Interviewer: What is the target?

Designer: A sigma factor from Actinomycetes, possibly just one domain. The site is mostly helical, with W32, W61 and L62 among acidic residues such as D29, E54, D55 and E59.

Interviewer: The target sequence is: MAGSLQRPSEVRGGDSAAIRDESSRSLTDSDWQTHRAAVYGVAYRILGTVTEAEDVTQEVWLRVATVDISAVRDLRAWLVTLSARTSYN

The starting nanobody, numbered sequentially, is: QVQLQESGGGLVQAGGSLRLSCAASGNTFSNLVIGWYRQAPGKEREFVAGIRGSRTVYADSVKGRFTISRDNAKNTVYLQMNSLKPEDTAVYYCAARDEETQRLYWGQGTQVTVSS

In silico complex, binder last:
């Protein structure tokens, strides 16, 4: 009968621990580090300058940092799509 | 390592104003992309406003009412909240990402309560 507190997440944890709940998760530092260059690269191809591409890259991060990504099957494709949409705006 | 301290929350009547502060320490402040997020009871934490250098970004729900700014001499980012509504009631969190390390840091939050 050990309550472990786990999990994360937005689920109240009331219950850490015992049963993993994968219904909600946010982007981790590792997720961002893995995909940041792709976000930048798409923005640079559309906008053509370093400054604009960096601005779009950080705008994408600001908007997605707390979004629930548990239903996102391809995180890289999703982030690249957001980068492109942000760049065209 | 970056430490963030929010302040300025409180109780205010609808239509009123508050200014939140997020004081940052630890890293070079100029490397930080800083944002405000909020979480109302029973809801997910959501983006409010962010700043990188002089560029600002706002959630649609706060455009025209909230202004984010930074004071580099004080290593502080501000959120000026005007025309407050009961639906703005939430815990407001400051977050920062260091552009060199890509690490994300969160403050502990400050409560804003807007009464009718």

What do the outcomes rest on?

Designer: Structures and outcomes alike are computed predictions, not laboratory measurements. Each design is compared with the reference, the best so far.

Interviewer: Is L104->V, in CDR3, predicted to bind less or more avidly?

Designer: More avidly, so it becomes the reference. Leucine touches target W61 and makes a backbone hydrogen bond to target D29. Valine loses that bond but rests against both residues, so a shorter side chain may fit better.

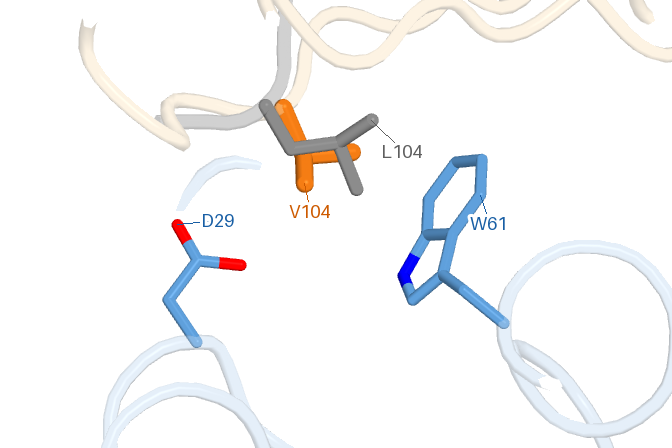
L104->V beside target D29 and W61, with the old side chain gray, the new orange and target residues blue. Dashes in these pictures mark polar contacts in a single prediction; the text counts only contacts that most of the models share.

Interviewer: Do V57->G, A96->G and V104->I together strengthen, weaken or preserve predicted binding?

Designer: They weaken it greatly. The reference meets target E59 through V57, and target W61 through V104 and, faintly, A96. This design has no reliable placement, and no single replacement can be blamed.

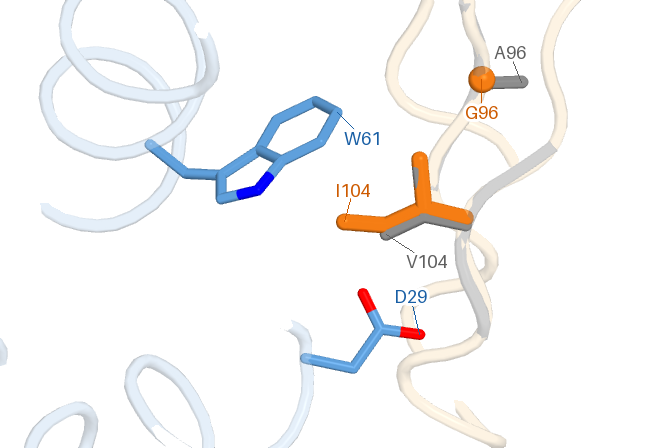
V104->I and A96->G laid onto the reference pose, near target D29 and W61.

Interviewer: Do V57->L, Y58->L and Q102->I leave predicted binding unchanged?

Designer: No, it falls sharply. The pose shifts, and L57 reaches target R63 as well as E59. But position 58 loses its backbone hydrogen bond to target R63, and I102 only grazes target Q33 and R36, where glutamine rested.

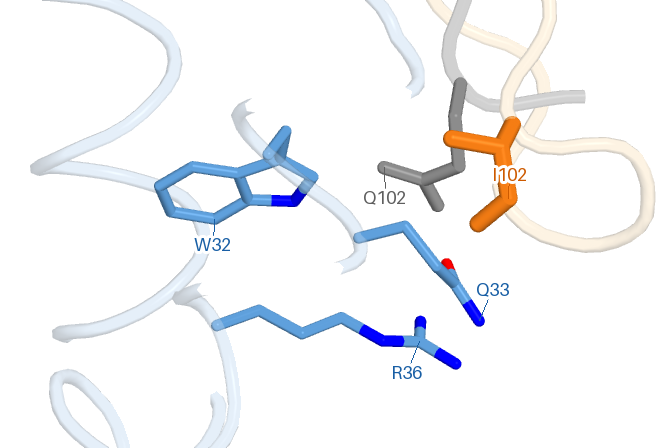
Q102->I near target W32, Q33 and R36.

Interviewer: How does V57->A alone, in CDR2, fare in the prediction?

Designer: Worse. Alanine still meets target E59 and adds L62, but in a different pose. Valine's extra bulk may help seat the nanobody.

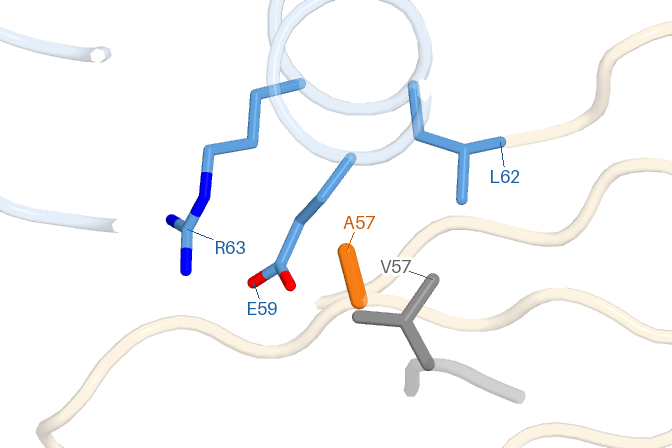
V57->A near target E59, L62 and R63.

Interviewer: Will G50->P, R52->Q and Y58->F, all in CDR2, give stronger modelled engagement?

Designer: No, far weaker, with no dependable pose. Glutamine cannot keep R52's salt bridges to target E54 and D55, and proline constrains the backbone near target L62. Either could matter.

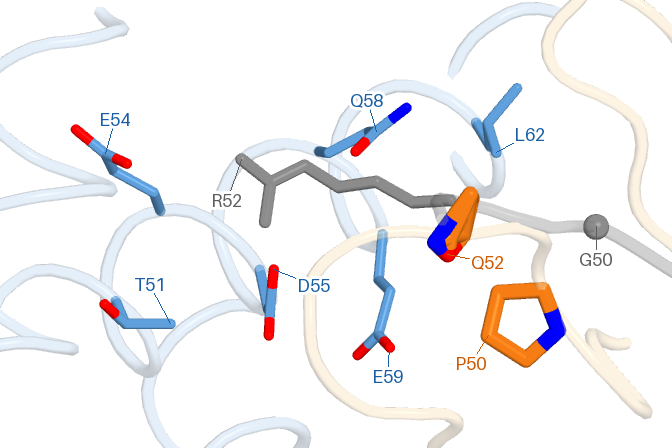
R52->Q and G50->P near target E54, D55, Q58 and L62.

Interviewer: Is V33->L, in CDR1, expected to bind less or more avidly?

Designer: Much less avidly. Both side chains lie against target Q58, W61 and L62, so the contacts don't explain it. Space may be tight.

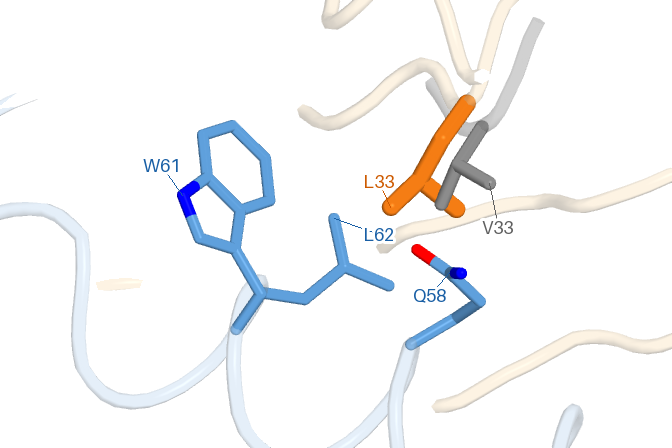
V33->L against target Q58, W61 and L62.

Interviewer: What is your estimate for Q102->D, in CDR3?

Designer: It roughly preserves predicted binding, and the reference stays. Glutamine touches target Q33 and R36. Aspartate keeps the Q33 contact and forms a salt bridge with R36, perhaps repaying only the cost of shedding water.

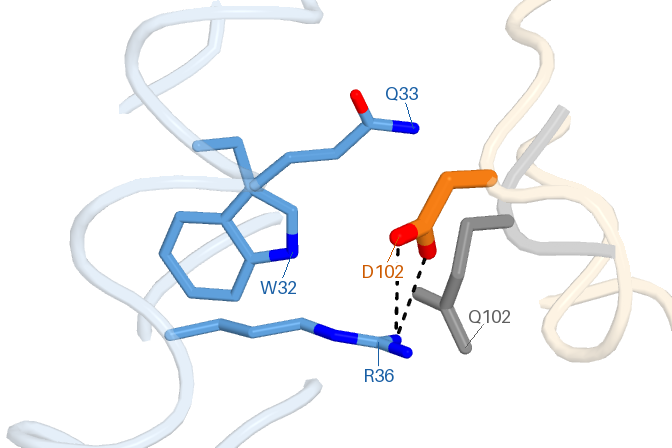
Q102->D near target W32, Q33 and R36.

Interviewer: Does R52->D leave modelled binding unchanged?

Designer: No, it drops steeply. Arginine pairs with target E54 and D55, while aspartate ends up against target L62 in a different pose. The acidic patch probably repels it.

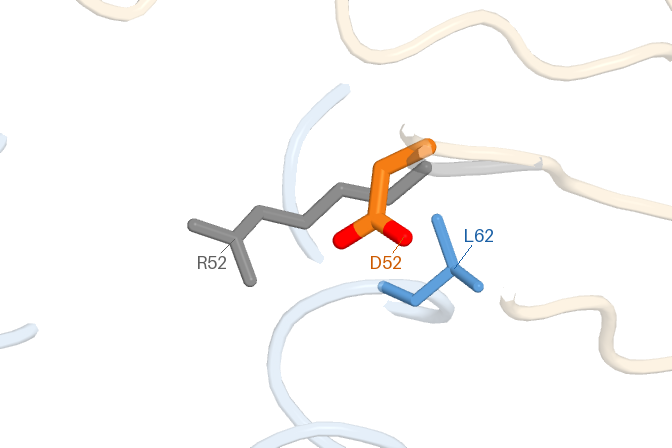
R52->D near target L62, with the old binder laid onto the new pose.

Interviewer: How does V57->R fare?

Designer: Far worse, by prediction. Valine rests against target E59, which might seem to invite a positive charge, yet no convincing pose emerges. Arginine may be too long.

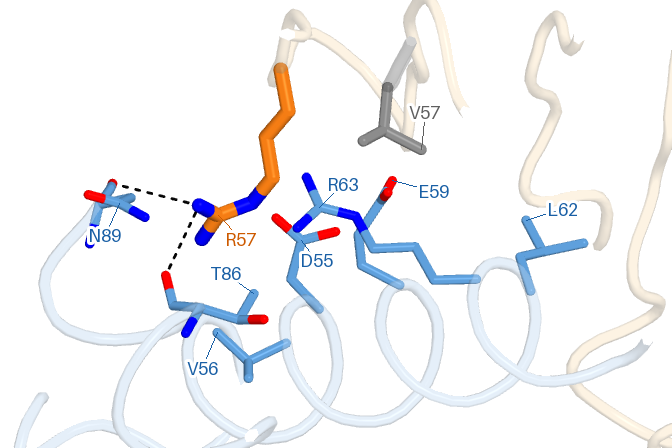
V57->R near target D55, E59, L62 and R63.

Interviewer: Will G35->F, V57->K and A96->D engage the target more strongly?

Designer: No, far less strongly in the model, which cannot place this design reliably. Binder G35 and A96 skim target L62 and W61 respectively, so bulk or charge may be unwelcome there, as may lysine's length beside target E59.

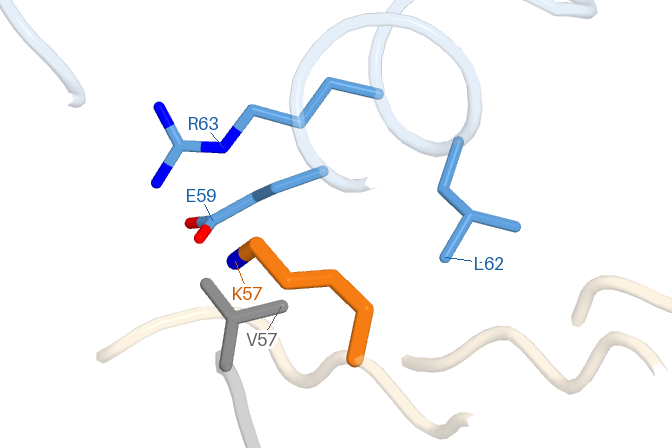
V57->K near target E59, L62 and R63.

Interviewer: Is Y58->K predicted to bind less or more avidly?

Designer: About equally, so the reference stands. Both residues hydrogen-bond to target R63 through their backbone, which probably makes the side chain secondary.

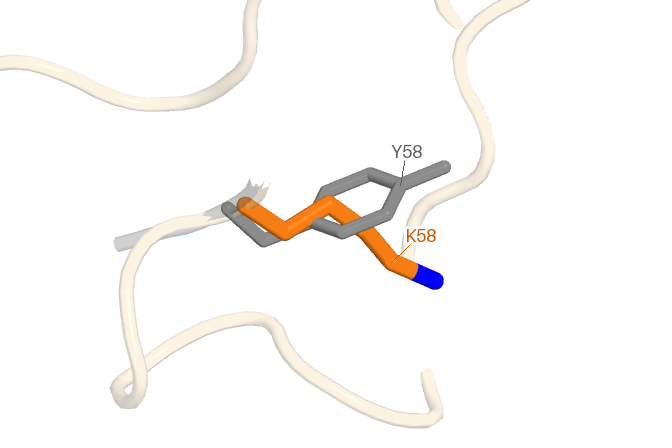
Y58->K, with no target residue close enough to draw.

Interviewer: Do G50->K, Y58->F and R97->H strengthen, weaken or preserve binding?

Designer: They weaken it greatly, by this estimate, leaving no trustworthy pose. In the reference, CDR3's R97 lies against target W32 and W61 and hydrogen-bonds to target Q58. Histidine shortens that reach, while lysine may crowd target L62, but their effects can't be separated.

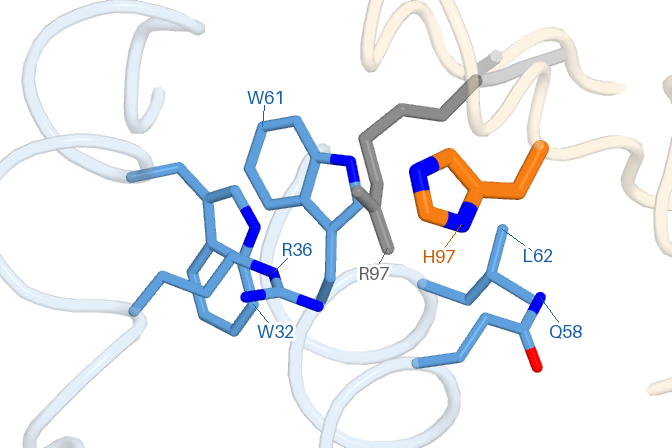
R97->H near target W32, Q58 and W61.

Interviewer: Does V33->M leave predicted binding unchanged?

Designer: No, it goes far down. Valine nestles against target Q58, W61 and L62, whereas methionine yields no settled pose. As with leucine, I suspect excess length.

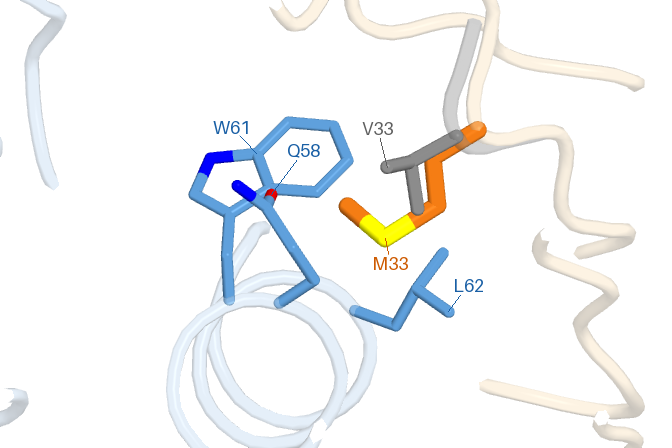
V33->M near target Q58, W61 and L62.

Interviewer: How do V33->A, R97->H and R103->Y fare together?

Designer: About equally in the prediction, so none is kept. The pose shifts. A33 gives up target W61, and H97 gives up target W32 but holds Q58 and W61. Position 103 makes no lasting contact either way. Histidine at 97 is thus tolerable, at least in this company.

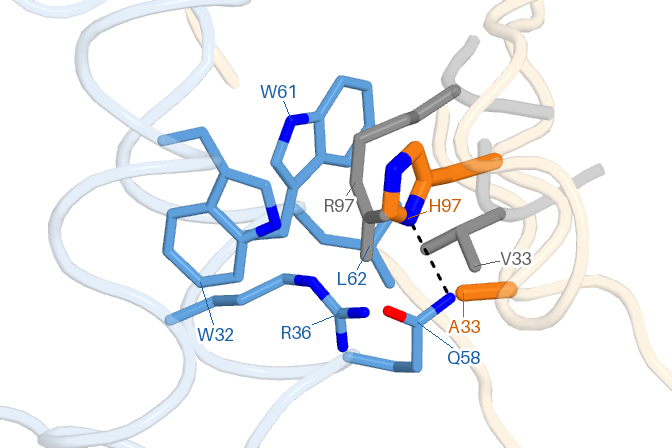
R97->H and V33->A near target W32, Q58, W61 and L62.

Interviewer: Will R55->Y, E99->D and V104->N strengthen modelled engagement?

Designer: No, it is far weaker. Y55 gains a hydrogen bond to target E59, D99 a salt bridge with target R36, and N104 a hydrogen bond to target D29. Binder R55's salt bridge with target D55 disappears, as does R97's bond to target Q58. Those losses may outweigh the gains.

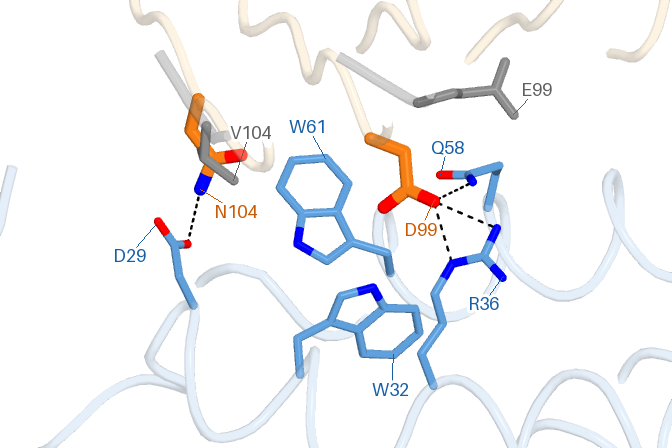
E99->D and V104->N near target D29, R36, Q58 and W61.

Interviewer: Is A96->F, in CDR3, expected to bind less or more avidly?

Designer: Much less avidly. Alanine brushes target W61, but phenylalanine finds no stable contact and the pose shifts. The ring probably lacks room.

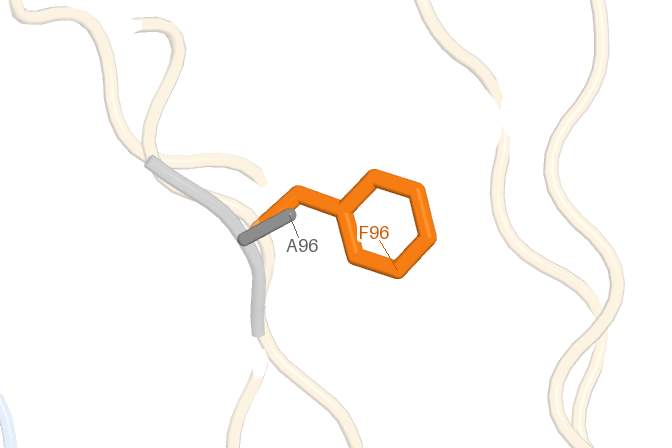
A96->F, with no target residue close enough to draw.

Interviewer: What is your estimate for I34->A, R97->V and V104->I?

Designer: They greatly weaken predicted binding, and no credible pose appears. Valine at 97 lacks arginine's reach to target W32 and its polar end for target Q58. But I34, near target L62, may support the fold, and position 104 grows beside target W61, so the cause is unclear.

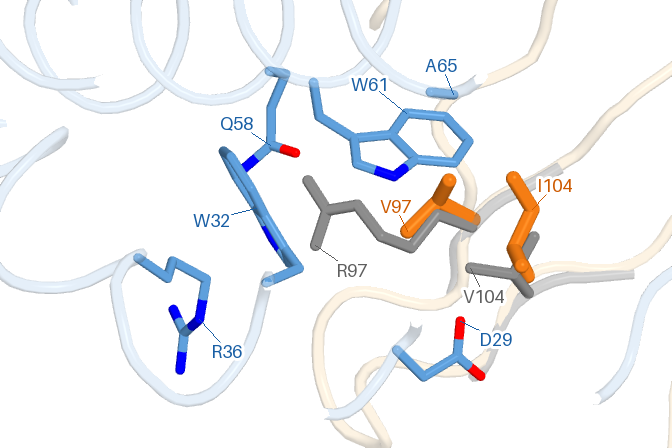
R97->V and V104->I laid onto the reference pose, near target D29, W32, Q58 and W61.

Interviewer: Does G50->D leave modelled binding unchanged?

Designer: No, it falls heavily, with no reliable placement. Glycine just skims target L62, and aspartate would plausibly force bulk and charge against that nonpolar side chain.

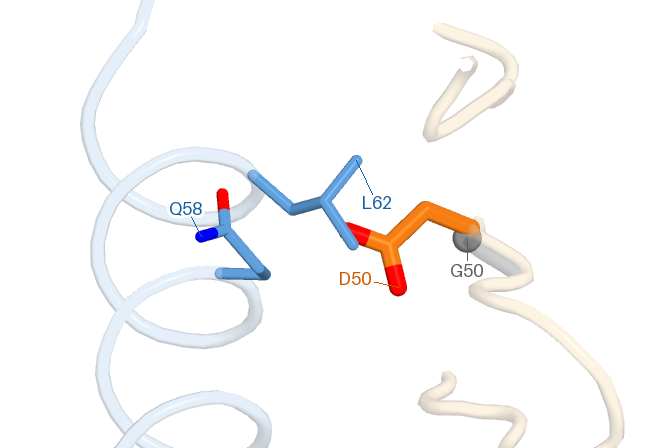
G50->D laid onto the reference pose, near target Q58 and L62.

Interviewer: How do Y58->H, R103->W and V104->S fare?

Designer: Better, by prediction, and this becomes the reference. Like valine, S104 touches target W61, but it hydrogen-bonds to target D29 through both backbone and side chain. W103 newly grazes target D29, while H58 loses the backbone bond to target R63. Elsewhere, Q102 regains a hydrogen bond to target W32, and E99 loses one to target Q58. Serine is a plausible contributor, but no replacement is isolated.

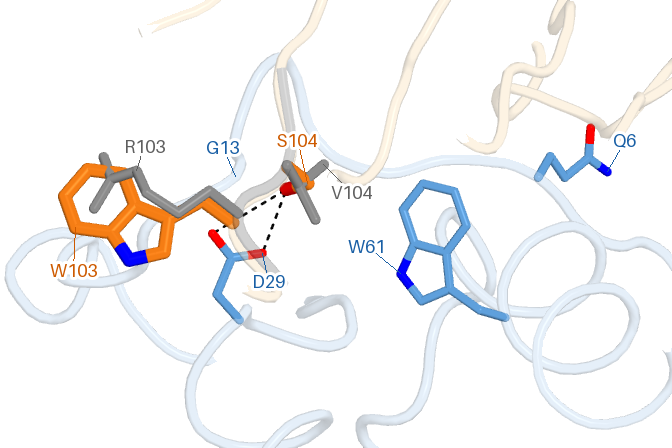
V104->S and R103->W near target D29 and W61.

Interviewer: Which design is best overall?

Designer: That one, carrying Y58->H, R103->W and L104->S relative to the start. It is predicted to bind far better than the start, with a confidently modelled interface.

Its sequence is: QVQLQESGGGLVQAGGSLRLSCAASGNTFSNLVIGWYRQAPGKEREFVAGIRGSRTVHADSVKGRFTISRDNAKNTVYLQMNSLKPEDTAVYYCAARDEETQWSYWGQGTQVTVSS

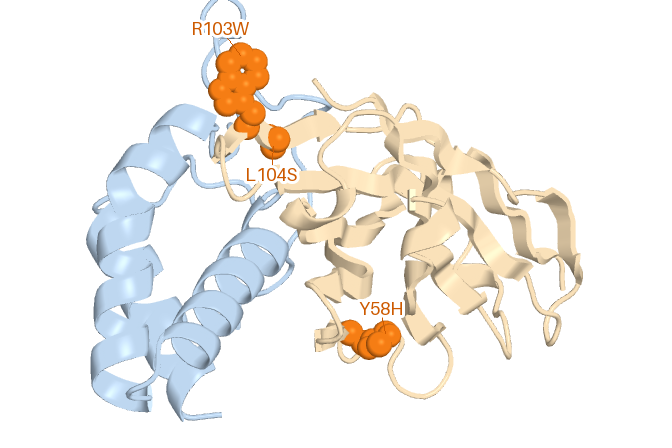
The final complex, target pale blue and binder pale orange, with side chains that differ from the start as orange spheres.

Interviewer: What does this target want from a binder?

Designer: The predictions favor positive charge facing target E54 and D55, supplied by binder R52 and R55. They favor compact side chains near target E59, W61 and L62: valine at binder positions 33 and 57, glycine at 50 and alanine at 96. Binder R97 covers target W32 and W61, and a short residue at 104, valine or the serine of the best design, sits by target D29 and W61. Framework residues Y37, R45, F47 and W106 hold the target's stretch from L62 to T66, though none is varied here.

Binder position 58 tolerates lysine and 102 tolerates aspartate. Avoid acids at 50 and 52, larger side chains at 33 and 96, and alanine or arginine at 57. An added salt bridge does not by itself promise better predicted binding.